Substitutions in a nanobody designed against a RelE/StbE toxin

Target sequence: MSKFTLLISKGAERDLAQLPKFARRSLEVAFAELELLENPREKLGPLKGRAKGLYSLRTGEYRAILEIFDNKLMLLVIEAGHRKTIYRKYQS

Starting nanobody (VHH) sequence: QLQLVESGGGLVQAGGSMRLSCAASRNIDGFIMGWHRQAPGKQRELVAKIFLDLTNYADSVKGRFTISRDNTKNTVYLQMNSLKVEDTAVYYCAARDLLRNTTYWGQGTQVTVSS

Here is the predicted structure of the unmutated complex.
């Protein structure tokens, strides 16, 4: 049984639409691969400080930010973008 | 629009094998493809899913069922070995479009396992 279902928030949908096609495709592939993993945390980096409780998924120069809801077995993509944009946002 | 047509179901004796096919109306690379099943009086449950070369299986079918795909034919397969009476169900093909949070379903094919 697959443990988690991945969903993409409205905000993340807008973020993805603004990326180059190759970056959007790379993140899409990474999202699908993540949903098939038994333990998705193995591919995710926990964020620190102000962003504690959030996770990052990386592919090349791009990042997605996720929330994990263990009780609902849900992964929610809340944001996506170039690492420089994401880095600026989550630096305290 | 994506259309899915299942085939290959039927009657089989316990311990036997059967292969289901799901033909998609277009390329399946962008979808998480899967098989679900629904036995009489029960809720539909996930059996297996595949994306590219990655697969995941329900515990009840691990080691007995194999999902695979042939992208040149836009087709997904479910090879079912060591069939048990409890595998009796209508089997549905599904295609999940992550970016649109949408799932497309086939019409289903009946698999009946007799003792």
């Amino acid at each position: 049984m697959s443990k988690f279902t991945l969903l993409i928030s409205k905000g993340a949908e807008r973020d993805l639409a603004q990326l180059p096609k190759f970056a959007r495709r790379s993140l899409e592939v990474a999202f699908a691969e993540l949903e098939l993993l038994e333990n998705p945390r193995e591919k995710l980096g926990p964020l620190k400080g102000r962003a504690k409780g959030l996770y990052s998924l990386r592919t090349g120069e791009y990042r997605a930010i996720l929330e994990i809801f263990d009780n609902k077995l849900m992964l929610l993509v809340i944001e996506a973008g170039h690492r420089k944009t994401i880095y600026r946002k989550y630096q305290s | 629009q994506l259309q899915l047509v299942e085939s290959g179901g039927g009657l089989v004796q316990a311990g036997g094998s059967m292969r289901l096919s799901c033909a998609a109306s277009r390329n399946i690379d962008g979808f998480i493809m899967g098989w679900h099943r629904q036995a009489p009086g029960k809720q539909r449950e996930l059996v297996a899913k595949i994306f590219l070369d990655l697969t995941n299986y329900a515990d009840s079918v691990k080691g007995r069922f194999t999902i695979s795909r042939d992208n040149t034919k836009n087709t997904v397969y479910l090879q079912m070995n060591s069939l048990k009476v409890e595998d009796t169900a209508v089997y549905y093909c599904a295609a999940r479009d992550l970016l649109r949070n949408t799932t497309y379903w086939g019409q289903g094919t009946q698999v009946t396992v007799s003792s």

The target is a RelE/StbE addiction module toxin from Methanomicrobiales. The site includes a helical surface from Arg24 to Leu36 that mixes hydrophobic and charged side chains, a strand from Thr5 to Ile8, and the adjoining loops. Residues are numbered sequentially along each chain, not by an antibody scheme. All structures and outcomes are computed predictions, and none was measured in the laboratory. Every substitution is in the nanobody, and each variant is compared with its parent, the best design up to that point.

Phe51Pro replaces a CDR2 ring that lies against target Val29, Ala32 and Leu36. Predicted affinity is far lower, and the nanobody can no longer be placed reliably. Proline probably gives up much of the hydrophobic contact and may also distort the backbone.

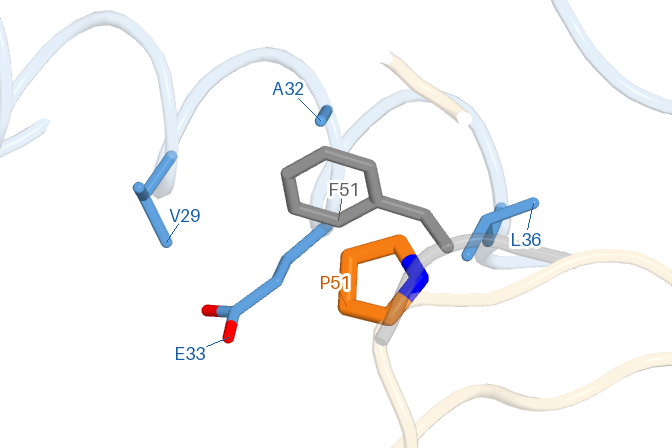
Phe51Pro is shown with the old side chain in gray, the new one in orange, and target Val29, Ala32, Glu33 and Leu36 in blue. These views use one predicted model apiece and draw its polar contacts as dashes; the discussion ignores those that don't recur across predictions.

Phe51Ile puts a branched aliphatic side chain at the same helical patch. This variant also scores far below the parent and yields no dependable complex. Hydrophobicity alone seems insufficient, which suggests that the size or flat shape of the ring matters.

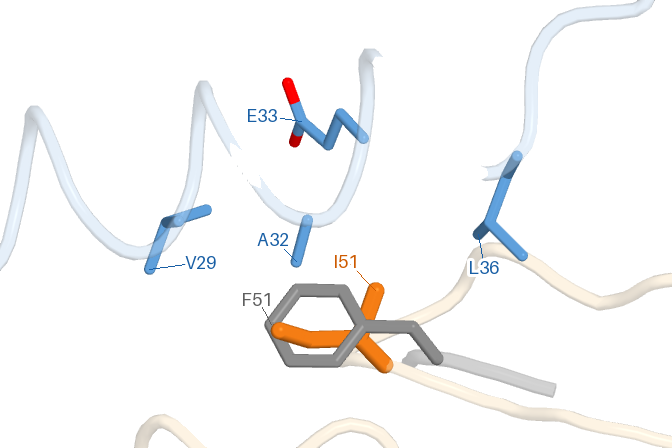
Phe51Ile is shown beside target Val29, Ala32, Glu33 and Leu36.

Ala58Tyr enlarges a CDR2 residue that only grazes target Met1. The variant ranks about the same and is not kept. Tyrosine makes equally little contact with Met1, so its added bulk probably lies outside the interface.

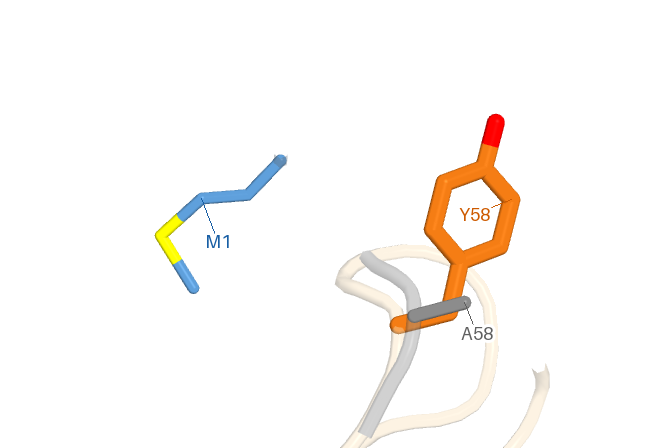
Ala58Tyr is shown near target Met1.

Phe51Val, Leu52Ile and Arg96Ser are made together. In the parent, Phe51 covers the helix, Leu52 has no consistent target contact, and Arg96 in CDR3 forms a hydrogen bond to the backbone of target Leu6 and a salt bridge with Glu35. The combination is expected to reduce affinity greatly. No binding mode emerges with confidence, and the loss of either the ring or the charge could be responsible.

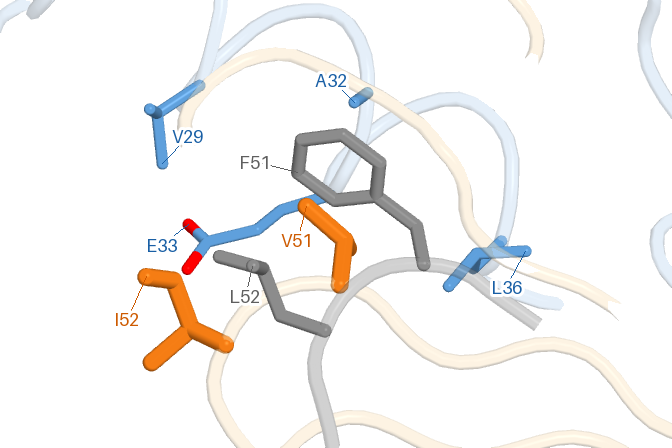
Phe51Val and Leu52Ile are shown with target Val29, Ala32, Glu33 and Leu36.

The next variant combines Asn56Arg, Arg96Lys and Leu98Val. Asn56 in CDR2 hydrogen bonds to the backbone of target Leu36, Arg96 links target Leu6 and Glu35, and Leu98 in CDR3 touches target Leu6, Phe31 and Ala32. Predicted affinity is far higher, and the variant becomes the parent. Arg56 and Lys96 preserve the earlier polar interactions while adding close contact with target Leu36 and Glu35, respectively. Val98 retains target Phe31 and Ala32, and neighboring Leu99 now reaches target Arg24 and Phe31. A closer fit may outweigh the loss of a salt bridge from nanobody Lys62 to target Glu38 and the approach of nanobody Asp97 to the like-charged target Glu28. This comparison cannot credit any one substitution.

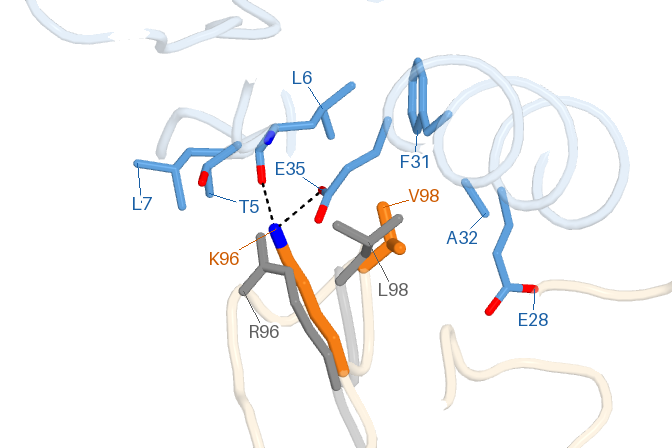
Leu98Val and Arg96Lys are shown with target residues including Leu6, Phe31, Ala32 and Glu35.

Lys96Trp replaces the lysine that engages the target Leu6 backbone and Glu35. It ranks far worse than the new parent. Tryptophan only brushes target Leu6, Leu7 and Glu35, and its bulky neutral ring apparently cannot make up for the missing hydrogen bond and salt bridge.

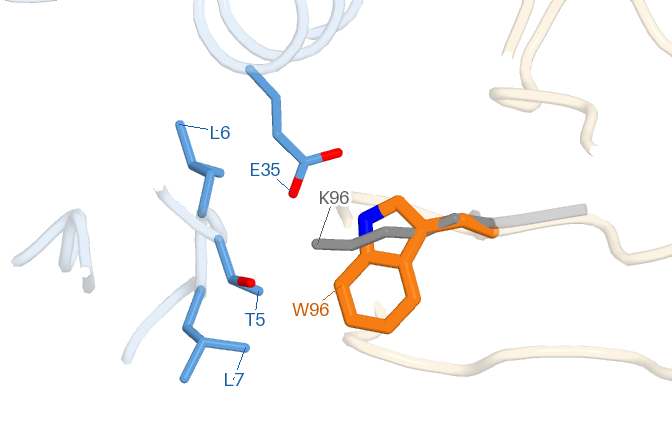
Lys96Trp is shown beside target Thr5, Leu6, Leu7 and Glu35.

Leu54Met alters a CDR2 residue resting against target Glu33. The variant is expected to be a stronger binder and is carried forward. Methionine keeps that contact and extends to target Leu36, while nanobody Arg56 gains a salt bridge with target Glu38. The longer, more flexible side chain probably follows the helix surface more closely.

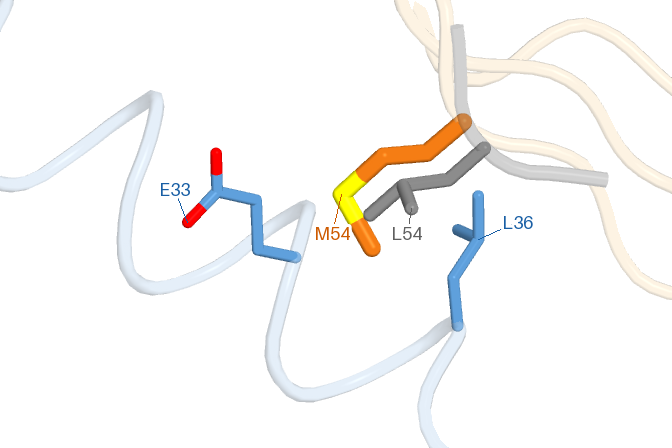
Leu54Met is shown with target Glu33 and Leu36.

Lys96Tyr puts a phenol in place of the amine that joins target Leu6 and Glu35. Predicted affinity is much lower, with no reliable placement on the target. Tyrosine can donate a hydrogen bond, but it lacks the charge and flexibility that this position seems to need.

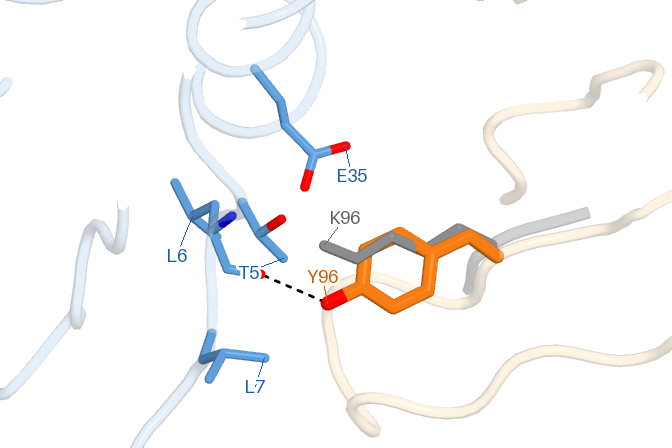
Lys96Tyr is shown near target Thr5, Leu6, Leu7 and Glu35.

Lys49Leu, Arg56Asn and Val98Met are introduced as a set. Lys49 in CDR2 forms a salt bridge with target Glu35 and touches Leu36, Arg56 runs along target Leu36 to Glu38, and Val98 meets target Phe31 and Ala32. The variant scores far below the parent. Leu49 keeps only the Leu36 contact, and Asn56 hydrogen bonds to target Lys3 and the Leu36 backbone but does not reach Glu38. Met98 adds contact with target Leu6, while nanobody Leu99 loses target Phe31. Lost salt bridges or a shifted CDR3 could contribute, but the effects cannot be separated here.

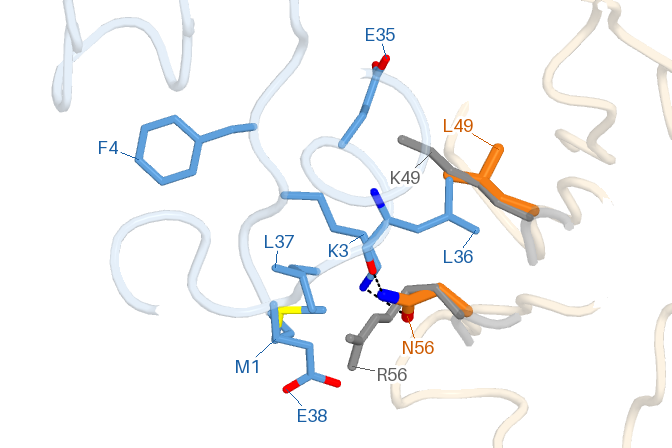
Arg56Asn and Lys49Leu are shown with target residues including Lys3, Glu35, Leu36 and Glu38.

Lys96Arg restores the starting residue where lysine contacts target Leu6 and Glu35. This substitution is expected to reduce affinity sharply. Arginine retains the hydrogen bond and salt bridge but no longer lies closely against Glu35, and nanobody Lys49 and Arg56 lose their salt bridges. The larger guanidinium group probably fits less well, which suggests that Arg96Lys contributed to the earlier gain.

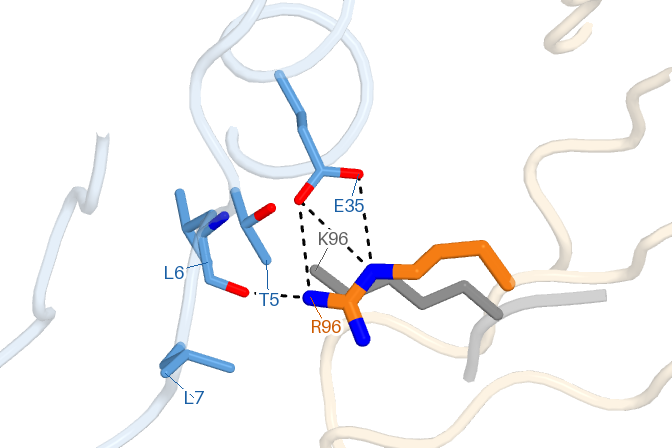
Lys96Arg is shown with target Thr5, Leu6, Leu7 and Glu35.

Lys96Gln exchanges the same bridging lysine for a neutral amide. The variant ranks far worse. Glutamine hydrogen bonds to target Glu35, but the salt bridge and the bond to the Leu6 backbone are gone, implying that polarity without lysine's charge and reach is not enough.

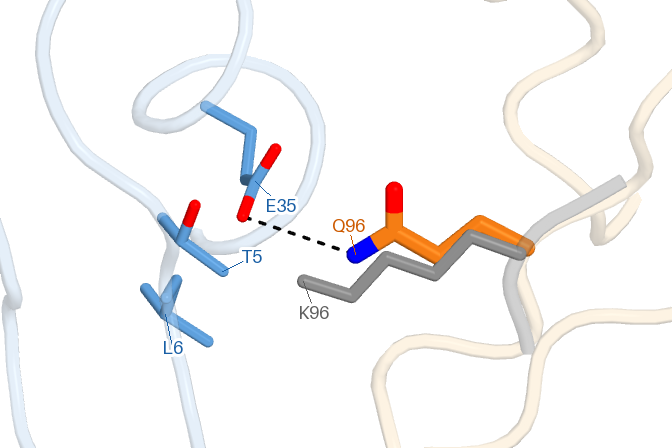
Lys96Gln is shown beside target Thr5, Leu6 and Glu35.

Asn101Phe changes a CDR3 residue that sits against target Leu7 and Ile8 and hydrogen bonds to the Ile8 backbone. A much weaker binder is expected, and the modelled complex is too uncertain to interpret. Despite the hydrophobic neighbors, the ring may crowd the strand, and it cannot hydrogen bond as an amide does.

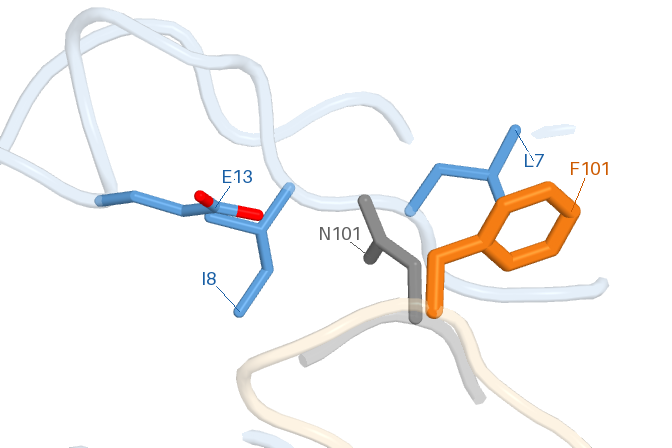
Asn101Phe is shown with target Leu7, Ile8 and Glu13.

Phe51Ile, Val98Leu and Leu99Tyr together alter the surface facing the helix. Phe51 contacts target Val29, Ala32 and Leu36, Val98 contacts target Phe31 and Ala32, and Leu99 contacts target Arg24, Glu28 and Phe31. Predicted affinity is far lower, and no trustworthy arrangement is found. Given its earlier result, Phe51Ile could account for the drop, so little can be inferred about the other substitutions.

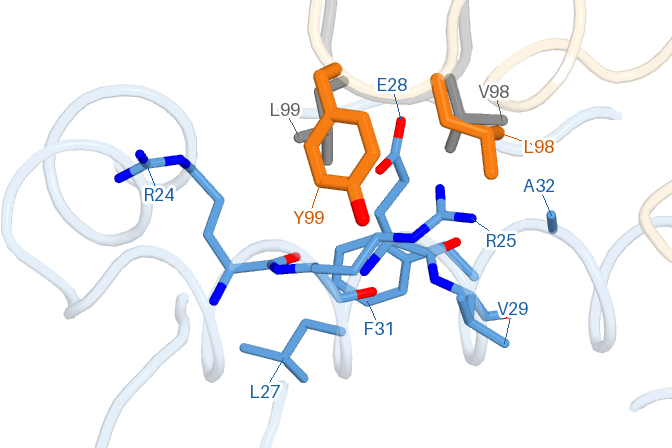
Leu99Tyr and Val98Leu, laid onto the earlier design's pose, are shown with target residues including Arg24, Glu28, Phe31 and Ala32.

Asn101Ala trims the residue at target Leu7 and Ile8 to a methyl side chain. It scores below the parent. Alanine makes only glancing contact with the strand, and the hydrogen bond to Ile8 disappears. Among other shifts, nanobody Phe51 loses target Leu36 and nanobody Asp29 gains a salt bridge with target Arg25. Since both a large and a small nonpolar replacement fare worse, the amide probably helps anchor CDR3.

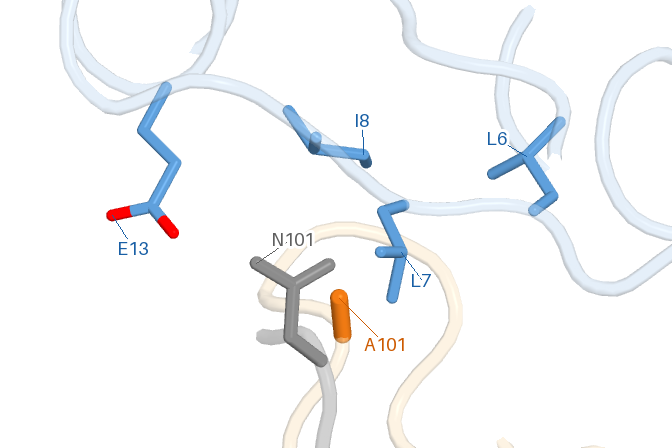
Asn101Ala is shown near target Leu6, Leu7, Ile8 and Glu13.

Phe51Ile is now made alone in the current parent, where the ring still covers target Val29, Ala32 and Leu36. The variant ranks far worse and again lacks a well-defined binding mode. The substitutions accumulated elsewhere apparently do not relieve the dependence on phenylalanine.

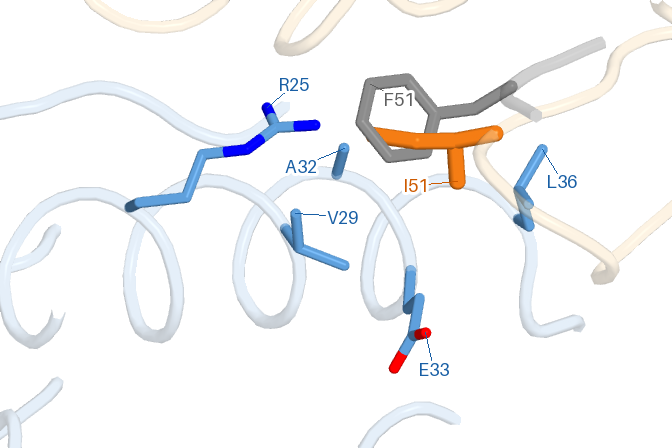
Phe51Ile is shown with target Arg25, Val29, Ala32, Glu33 and Leu36.

Lys49Leu alone replaces the lysine that pairs with target Glu35 and touches Leu36. It is expected to enhance affinity, and the variant becomes the parent. Leucine lies against target Lys3 and Leu36. Nanobody Arg56 also gains contact with Lys3 while losing its Glu38 salt bridge, and Phe51 loses target Leu36. In CDR3, Val98 reaches target Glu28, and Asp97 no longer sits near that like charge. Nonpolar contact may be worth more here than a salt bridge to a glutamate that Lys96 already engages. The earlier drop with Lys49Leu therefore probably arose from the accompanying substitutions or from the combination.

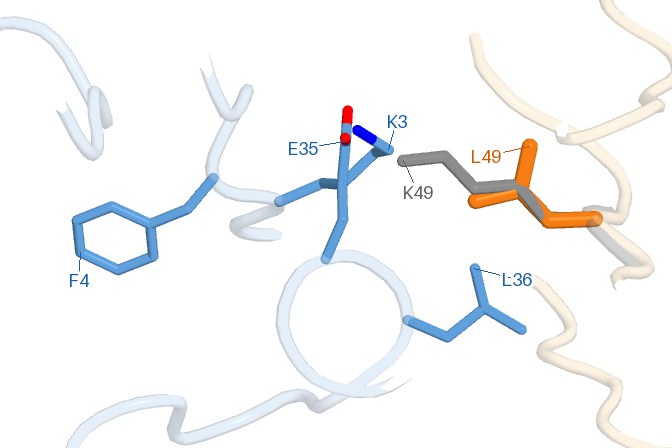
Lys49Leu is shown beside target Lys3, Phe4, Glu35 and Leu36.

Arg56Asn reverts a residue that now hydrogen bonds to the backbone of target Ser2 and Leu37 and rests against Lys3, Leu36 and Glu38. Predicted affinity is lower, and the parent is retained. Asparagine makes only a hydrogen bond to the target Leu36 backbone, and nanobody Asp97 again approaches target Glu28. Because the parent has no salt bridge at position 56, arginine's advantage probably lies in its reach and hydrogen bonding.

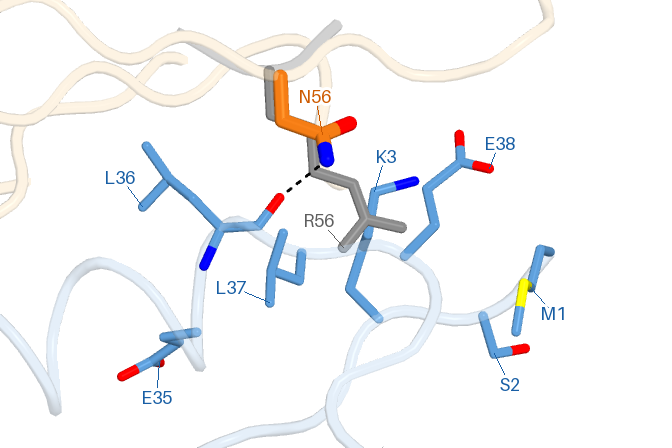
Arg56Asn is shown with target residues including Ser2, Lys3, Leu36, Leu37 and Glu38.

The best design overall carries Lys49Leu, Leu54Met, Asn56Arg, Arg96Lys and Leu98Val. It ranks far better than the starting nanobody, and its interface is predicted with confidence.

Final nanobody sequence: QLQLVESGGGLVQAGGSMRLSCAASRNIDGFIMGWHRQAPGKQRELVALIFLDMTRYADSVKGRFTISRDNTKNTVYLQMNSLKVEDTAVYYCAAKDVLRNTTYWGQGTQVTVSS

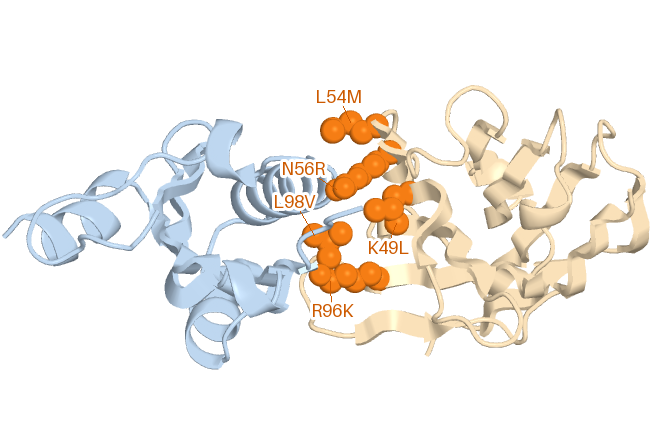
The final complex is shown with the target in pale blue, the nanobody in pale orange, and the side chains that differ from the start as orange spheres.

Against this target, the predictions favor a binder that covers the helix with hydrophobic side chains and hydrogen bonds to the exposed backbone beside it. In CDR2, they favor phenylalanine at 51 over target Val29 and Ala32, leucine at 49 and methionine at 54 around target Leu36, and a long arginine at 56 spanning the target loops. In CDR3, they favor lysine at 96 between the target Leu6 backbone and Glu35, and asparagine at 101 on the target Ile8 backbone. Nanobody Ile32, Val98 and Leu99 complete the contact with the helix, although no variant isolates their contributions. The predictions argue against proline or a smaller aliphatic residue at 51, aromatic or neutral residues and even arginine at 96, nonpolar replacements at 101, and shortening 56 to asparagine.